# Shaping a minibinder for a Pontibacter nuclease A inhibitor family protein

The target is a nuclease A inhibitor family protein from Pontibacter.

Target sequence: MDINQLKQELLNASKGLMMLSETDEAFEFFYHEKPEEPFTEETVVEWDGKPAGTSVQVLALEDFLHRMKNPHPDADQVQKQNAERFRQLEAKLKELLKNVKAYKISETSIPVYIIGETANGDYAGLKTLVVET

Starting minibinder: SREKEERIRKLRKDIALVKLFIIKAVERKRELKEMAEEEKDPELQNYFRLAAGYIKRKIEGFKERLKKLRRELKEVEAQ

In silico complex, binder last:
Amino acid sequence: MDINQLKQELLNASKGLMMLSETDEAFEFFYHEKPEEPFTEETVVEWDGKPAGTSVQVLALEDFLHRMKNPHPDADQVQKQNAERFRQLEAKLKELLKNVKAYKISETSIPVYIIGETANGDYAGLKTLVVET
Amino acid sequence: SREKEERIRKLRKDIALVKLFIIKAVERKRELKEMAEEEKDPELQNYFRLAAGYIKRKIEGFKERLKKLRRELKEVEAQ
């Protein structure tokens, strides 16, 4: 699957989705060539343009999406439909990428990278911004 | 006093943040409405419309939060 097809598949799966934070930023496509050094969470900090040593939390994809996939029993129709779409997004990410994890950078306004490995060893996924107060 | 000044500073920061949240939410609502108009899949179209409605309610909540913060700031400044 080439980069443009990968991009379209992930953007279609994520269009209109909301993380239900203070701001509900759209998901953006993310792609980066395999780094020369071994990939670590510090690699994502560098790609985001943050100073070395910036706080980053790494989560399994399933753990990161748990709240979105499992809304409160009293959730309204929007939240329930959003949850089903997140289940579909999780399945699509696992279909197209390997070893998918979420990388949450900083504390208040949180860039979040959902990143997995492509078939050719590069890194791709989705990026969004989550604001929690 | 130092406590009063710190409280004013926090209230002003929170007011600025909520104003930003309103600006971003208004733009997001517009985007979702446009996506709903262009979408051919009835289920996704319905999702985008419902999502825009959710954001509209959220904007109303932000406006009430802003009003409360402005009232609190005015009260603290008058002390």
């Amino acid at each position: 699957m080439d980069i443009n097809q990968l991009k379209q598949e992930l953007l279609n799966a994520s269009k209109g989705l909301m993380m239900l934070s203070e701001t509900d930023e759209a998901f953006e496509f993310f792609y980066h060539e395999k780094p020369e050094e071994p990939f670590t969470e510090e690699t994502v900090v560098e790609w985001d343009g943050k100073p070395a040593g910036t706080s980053v939390q790494v989560l399994a994809l399933e753990d990161f999406l748990h709240r979105m996939k499992n809304p409160h029993p009293d959730a309204d129709q929007v939240q329930k439909q959003n949850a089903e779409r997140f289940r579909q997004l999780e399945a699509k990410l696992k279909e197209l990428l390997k070893n998918v994890k979420a990388y949450k950078i900083s504390e208040t306004s949180i860039p979040v990278y959902i990143i997995g490995e492509t078939a050719n060893g590069d890194y791709a996924g989705l990026k969004t911004l989550v604001v929690e107060t | 006093s130092r406590e009063k000044e710190e409280r004013i500073r926090k209230l002003r920061k929170d007011i600025a943040l909520v104003k930003l949240f309103i600006i971003k939410a208004v733009e997001r609502k517009r985007e979702l409405k446009e996506m709903a108009e262009e979408e051919k899949d009835p289920e996704l179209q319905n999702y985008f419309r419902l999502a825009a409605g959710y954001i509209k309610r959220k904007i109303e909540g932000f406006k009430e939060r802003l009003k409360k913060l402005r009232r609190e700031l005015k009260e603290v400044e008058a002390q």

Nothing here is measured: the structures and the effects on binding are all computed predictions.

## Along the binder's second helix

The first step is A51T, and predicted affinity decreases relative to the starting design, which stays the current lead. Alanine and threonine both rest against the target's M18, but the binder's L32 loses touch with target G16. The larger, branched threonine may fit this spot less comfortably.

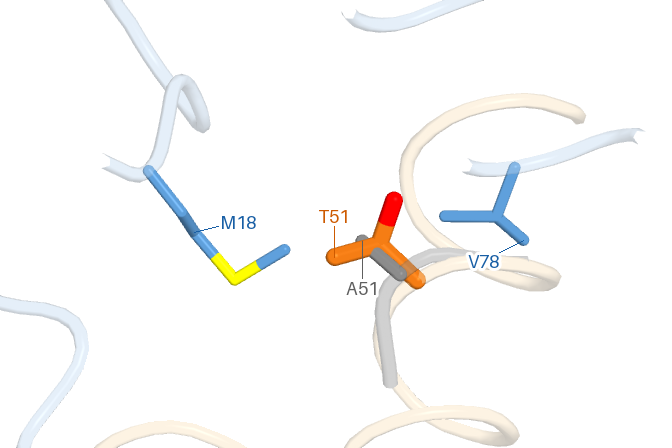
A51T beside target M18 and V78, with the old side chain in gray, the new one in orange and target residues in blue. Throughout, dashed lines are the polar contacts of just the one model drawn; the text follows the consensus of the predictions, so the two can differ.

Against the target, the Y47R variant is predicted to perform far worse than the current lead. The tyrosine lies against target G16, Q81, N82 and R85, hydrogen bonding to N82 and the G16 backbone. With arginine, the binder cannot be placed reliably. Losing the ring and bringing a positive charge near target R85 could both contribute.

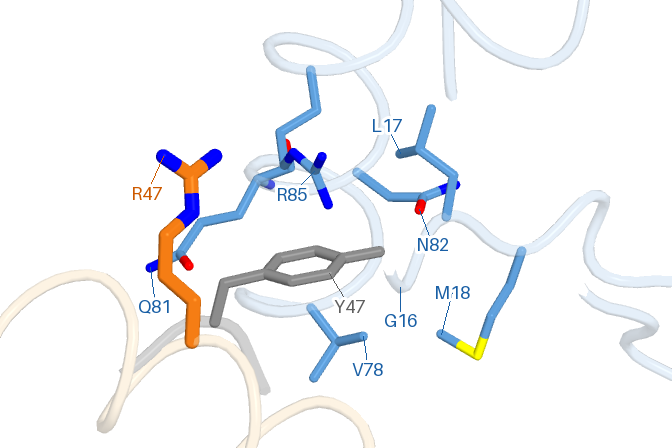
Y47R overlaid on the current lead's pose, with target residues including G16, Q81, N82 and R85.

With K63R, modelled binding is essentially unaffected, and the lead keeps its lysine. Neither side chain makes a lasting contact with the target, and the charge stays the same.

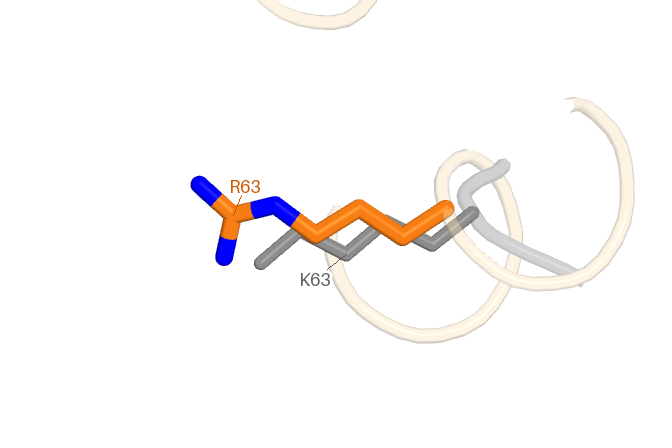
K63R, with no target residue near enough to draw.

F62Y gives a predicted affinity that roughly matches the current lead's. Phenylalanine only grazes target E22, whereas tyrosine hydrogen bonds to its side chain and backbone. Meanwhile, the binder's R65 loses its salt bridge to that same glutamate, so gain and loss may cancel. The change is not kept.

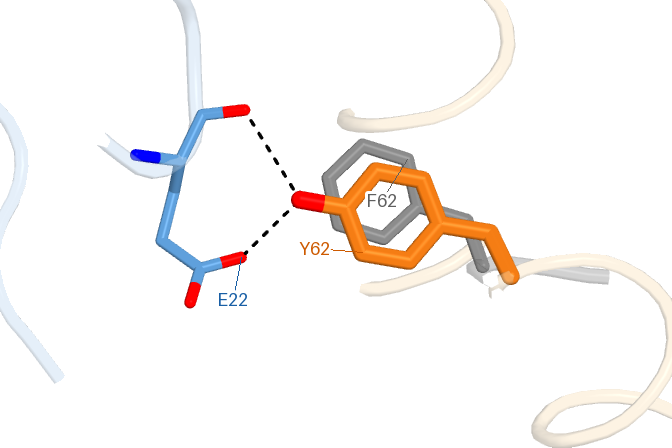
F62Y next to target E22.

The L44D variant is expected to perform on par with the current lead. Leucine leans on target R85, and aspartate forms a salt bridge with it instead. This looks like an even trade, perhaps because pairing charges means stripping some water from them. Leucine stays.

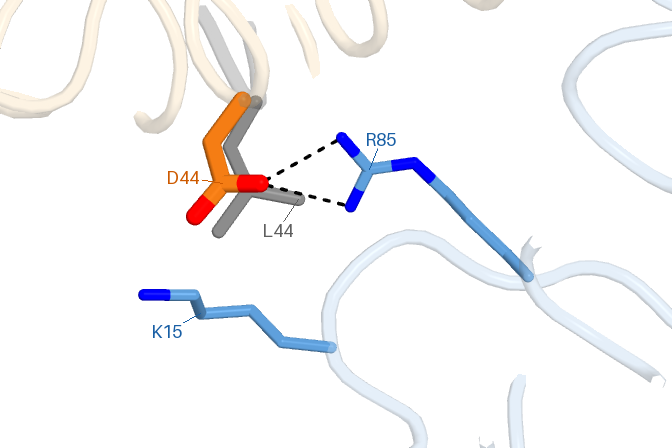
L44D with target K15 and R85.

## The first helix and the target's loops

With R28V, predicted binding suffers badly. The arginine hydrogen bonds to the backbone of target L17 and D24 and touches A26. Valine is short and has no side-chain hydrogen bond donor, which may be why no convincing complex emerges.

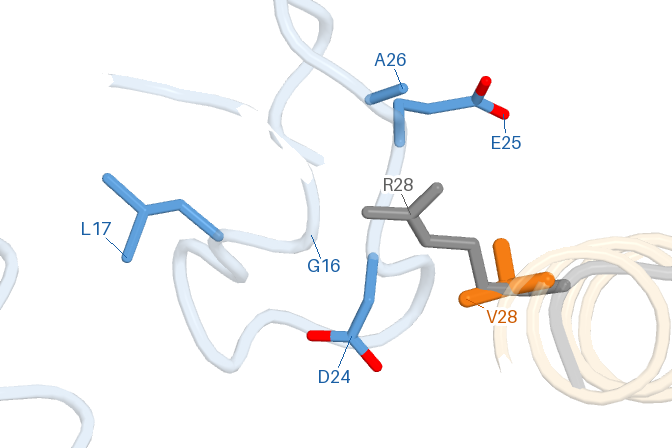
R28V overlaid on the current lead's pose, near target L17, D24 and A26.

F21S lowers predicted affinity relative to the current lead. The phenylalanine ring spans target E22, T23, V131 and T133, while serine merely brushes T23. The binder's L50 picks up a contact with target V78, apparently too little to replace the surface the ring covered.

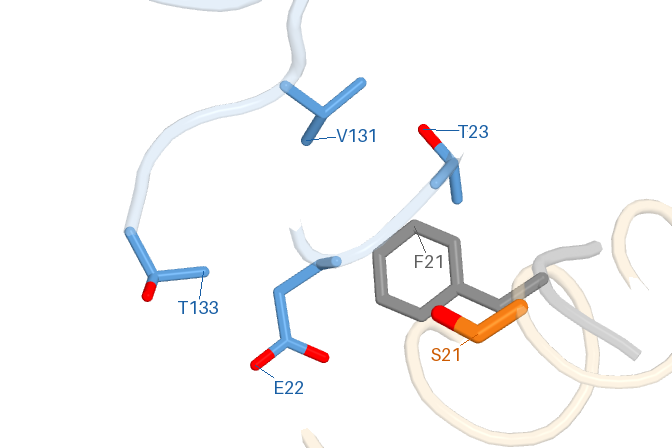
F21S among target E22, T23, V131 and T133.

The M35R variant performs far worse than the current lead in the prediction. Methionine lies against target K15, a reasonable pairing because much of a lysine side chain is hydrocarbon. Arginine leaves the binding mode uncertain, plausibly because it sets one positive charge beside another.

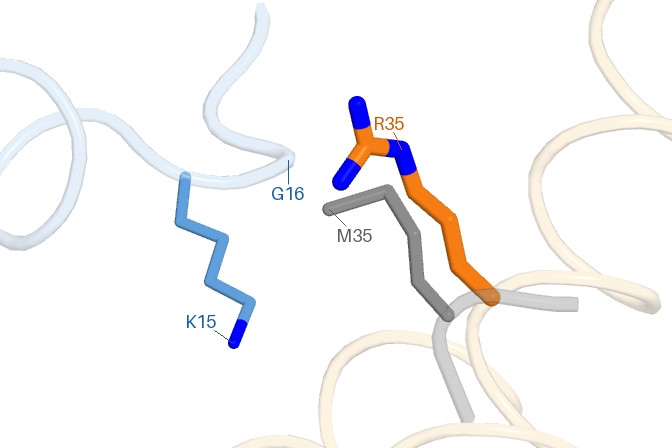
M35R beside target K15 and G16.

As for R28L, modelled binding suffers heavily, and the binder finds no dependable position on the target. Leucine is larger than valine, but it is equally unable to make arginine's hydrogen bonds to the target backbone.

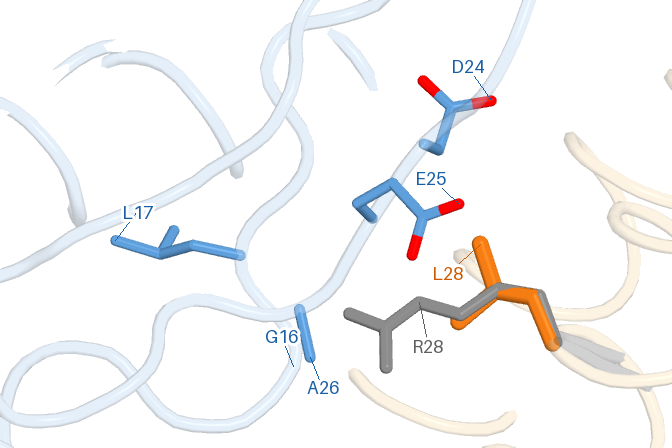
R28L placed on the current lead's pose, with target L17, D24 and A26.

## Aromatic contacts and their neighbours

Y54M decreases computed affinity relative to the current lead. Methionine touches the same target residues as tyrosine, namely M18, L20 and V78, so the contacts alone do not explain the drop. A broad, rigid ring may cover this hydrophobic patch better than a flexible chain does.

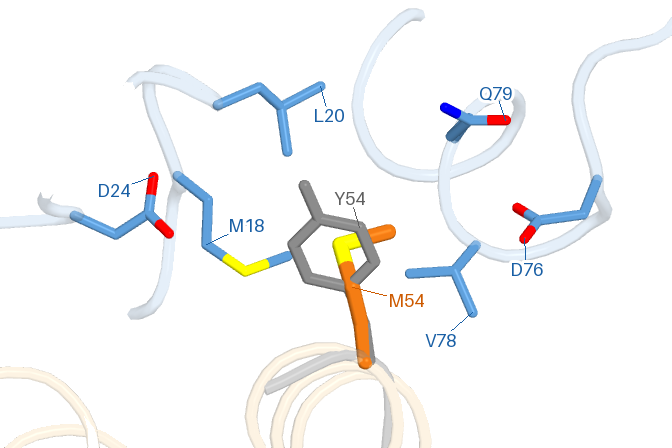
Y54M with target residues including M18, L20 and V78.

Against the target, F48W is predicted to fare far worse than the current lead. Phenylalanine sits against target K15 and G16, and with tryptophan there is no trustworthy bound arrangement. Both are aromatic, so the likely trouble is size or shape: glycine lets a partner come very close to the backbone, where a bigger ring may not fit.

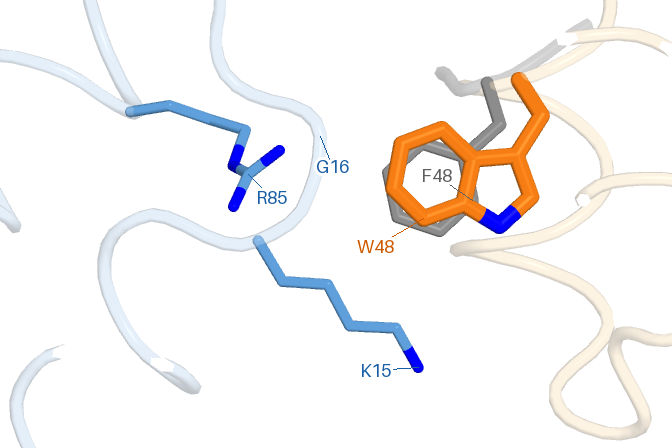
F48W near target K15, G16 and R85.

With L44E, predicted binding suffers. Like aspartate, glutamate replaces leucine's contact with target R85 by a salt bridge. This time, though, the binder's R28 loses its hydrogen bond to target L17 while gaining a contact with M18, and the binder's L32 and Y47 lose their packing against target G16 and N82, respectively. Since aspartate is tolerated, the extra length seems a likelier cause than the charge.

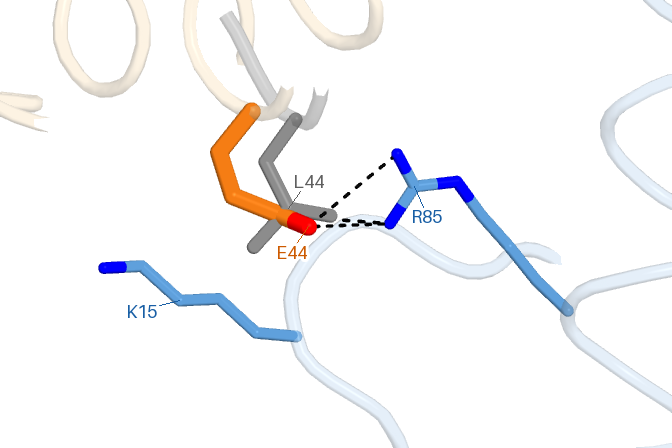
L44E with target K15 and R85.

F21V reduces expected affinity relative to the current lead. Valine only skims target E22 and T23 and does not reach V131 or T133, although the binder's R28 gains some packing against target D24. Taken with the serine result, this suggests that position 21 needs a large side chain, and that being hydrophobic is not enough.

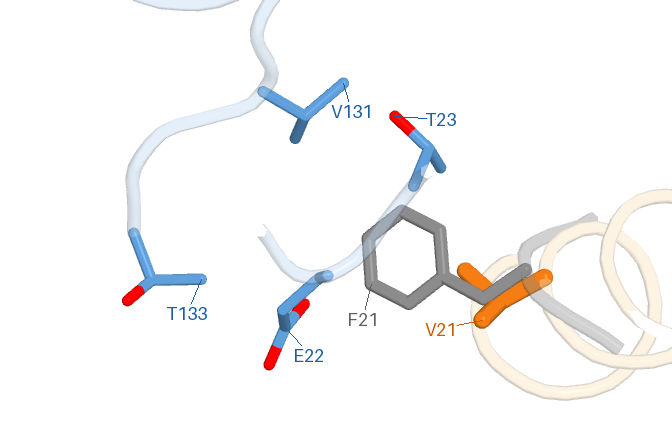
F21V among target E22, T23, V131 and T133.

## Around the target loop from K15 to A26

The R28M variant is modelled as far worse than the current lead, with no well-defined complex. Methionine comes closer to arginine's length and flexibility than valine or leucine does. All three lack its charged, hydrogen-bonding tip, so that group is probably what matters beside the backbone of target L17 and D24.

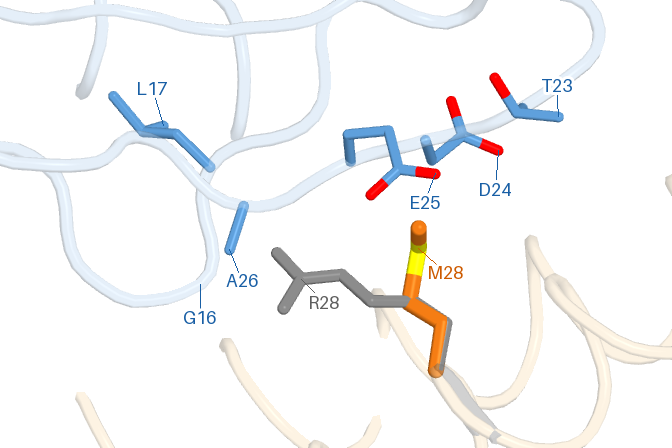
R28M overlaid on the current lead's pose, near target L17, D24 and A26.

With E39R, predicted binding suffers greatly. This glutamate, in the loop between the binder's helices, forms a salt bridge with target K15. Reversing its charge leaves the binder's placement in doubt, presumably because attraction turns into repulsion, echoing M35R beside the same lysine.

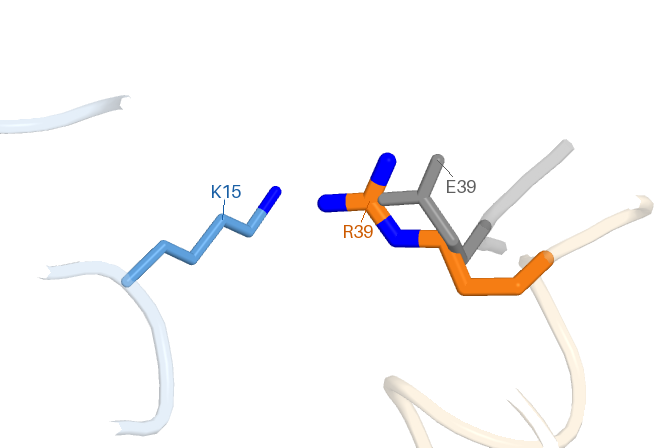
E39R next to target K15.

L32Y increases predicted affinity, and this variant becomes the current lead. On the first helix, leucine touches only target G16. Tyrosine keeps that contact, reaches M18 and hydrogen bonds to the backbone of G16 and L17. Loops often leave backbone groups free to pair, so a ring tipped with a hydroxyl plausibly suits this site.

Other contacts shift too. The binder's R28 gains a salt bridge with target D24, and its K24 and Y47 reach target V131 and V78, respectively. Binder residues L44, F48 and Y54 let go of target R85, G16 and L20, in that order.

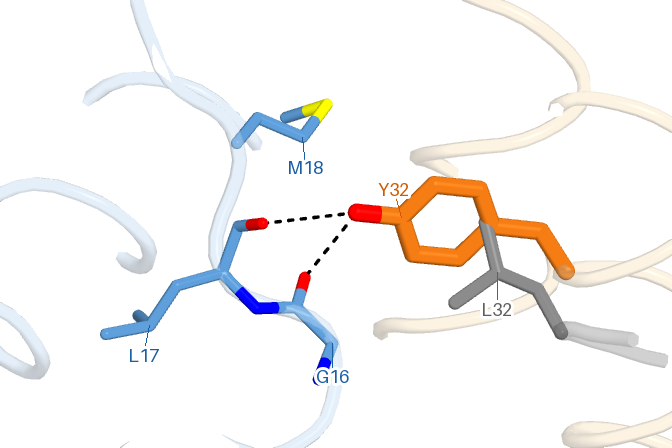
L32Y beside target G16, L17 and M18.

## Away from the contact surface

Added on top of L32Y, P42E is predicted to perform on par with the current lead and is not carried forward. The position lies at the start of the binder's second helix, where neither proline nor glutamate steadily engages the target.

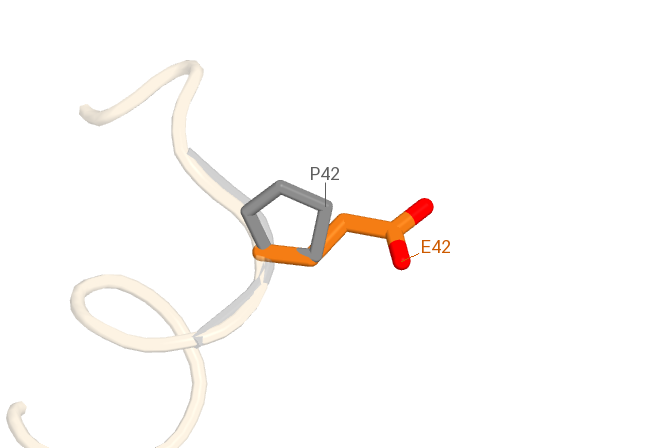
P42E, with no target residue close enough to show.

With K33E, predicted binding improves, and the change joins L32Y in the current lead. Neither lysine nor glutamate makes a persistent target contact from this first-helix position. Elsewhere, the binder's R28 exchanges its hydrogen bond to target L17 and its salt bridge with D24 for a hydrogen bond to the D24 backbone. Binder L44 now touches target K15, binder Y47 touches target L17, and binder K24 leaves target V131. These mixed shifts do not clearly explain the gain, which may be indirect.

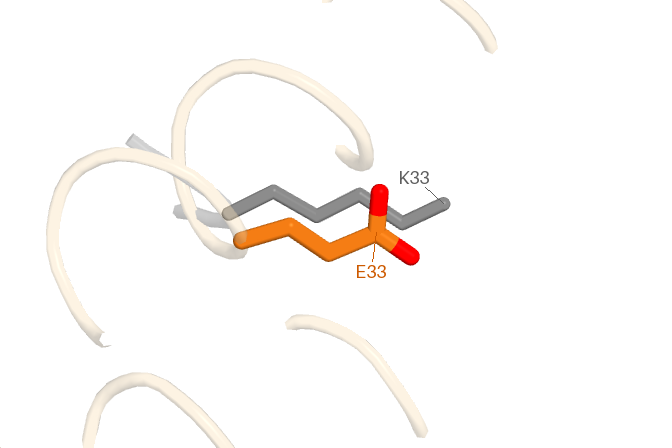
K33E, with no target residue near enough to draw.

## What this target wants from a binder

The best design overall is L32Y/K33E. It is predicted to bind far better than the starting design, with a confidently modelled interface.

Final sequence: SREKEERIRKLRKDIALVKLFIIKAVERKREYEEMAEEEKDPELQNYFRLAAGYIKRKIEGFKERLKKLRRELKEVEAQ

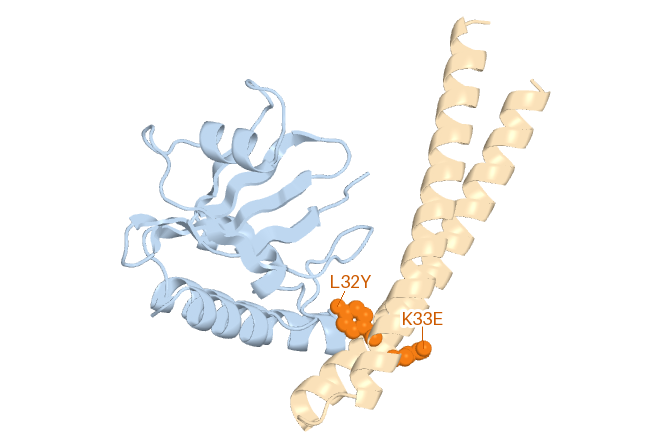
The final complex, with the target in pale blue, the binder in pale orange and the L32Y/K33E side chains as orange spheres.

The predictions favor a binder that hydrogen bonds to the backbone of the target loop from K15 to A26. In the final design, the binder's R28, Y32, Y47 and K58 all do so. Arginine at 28 is strongly preferred over every nonpolar replacement tried, tyrosine at 47 is strongly preferred over arginine, and tyrosine at 32 improves on leucine.

They also favor well-fitted packing around those bonds: phenylalanine at 21 to span target E22, T23, V131 and T133, tyrosine at 54 over target M18, L20 and V78, phenylalanine at 48 against target K15 and G16, and a small alanine at 51 beside target M18.

Complementary charges complete the modelled interface. The binder's E39 pairs with target K15, while its K24, R57, K58 and R65 pair with target E25, D76, D24 and E22, respectively, though no step changes those basic residues. Glutamate is favored over lysine at 33 without touching the target, and positions 42, 44, 62 and 63 each tolerate an alternative.

The changes to avoid, going by the predictions, are arginine at 35, 39 or 47 near the target's K15 and R85, a nonpolar residue at 28, loss of the ring at 21 or 54, extra bulk at 48 or 51, and glutamate at 44.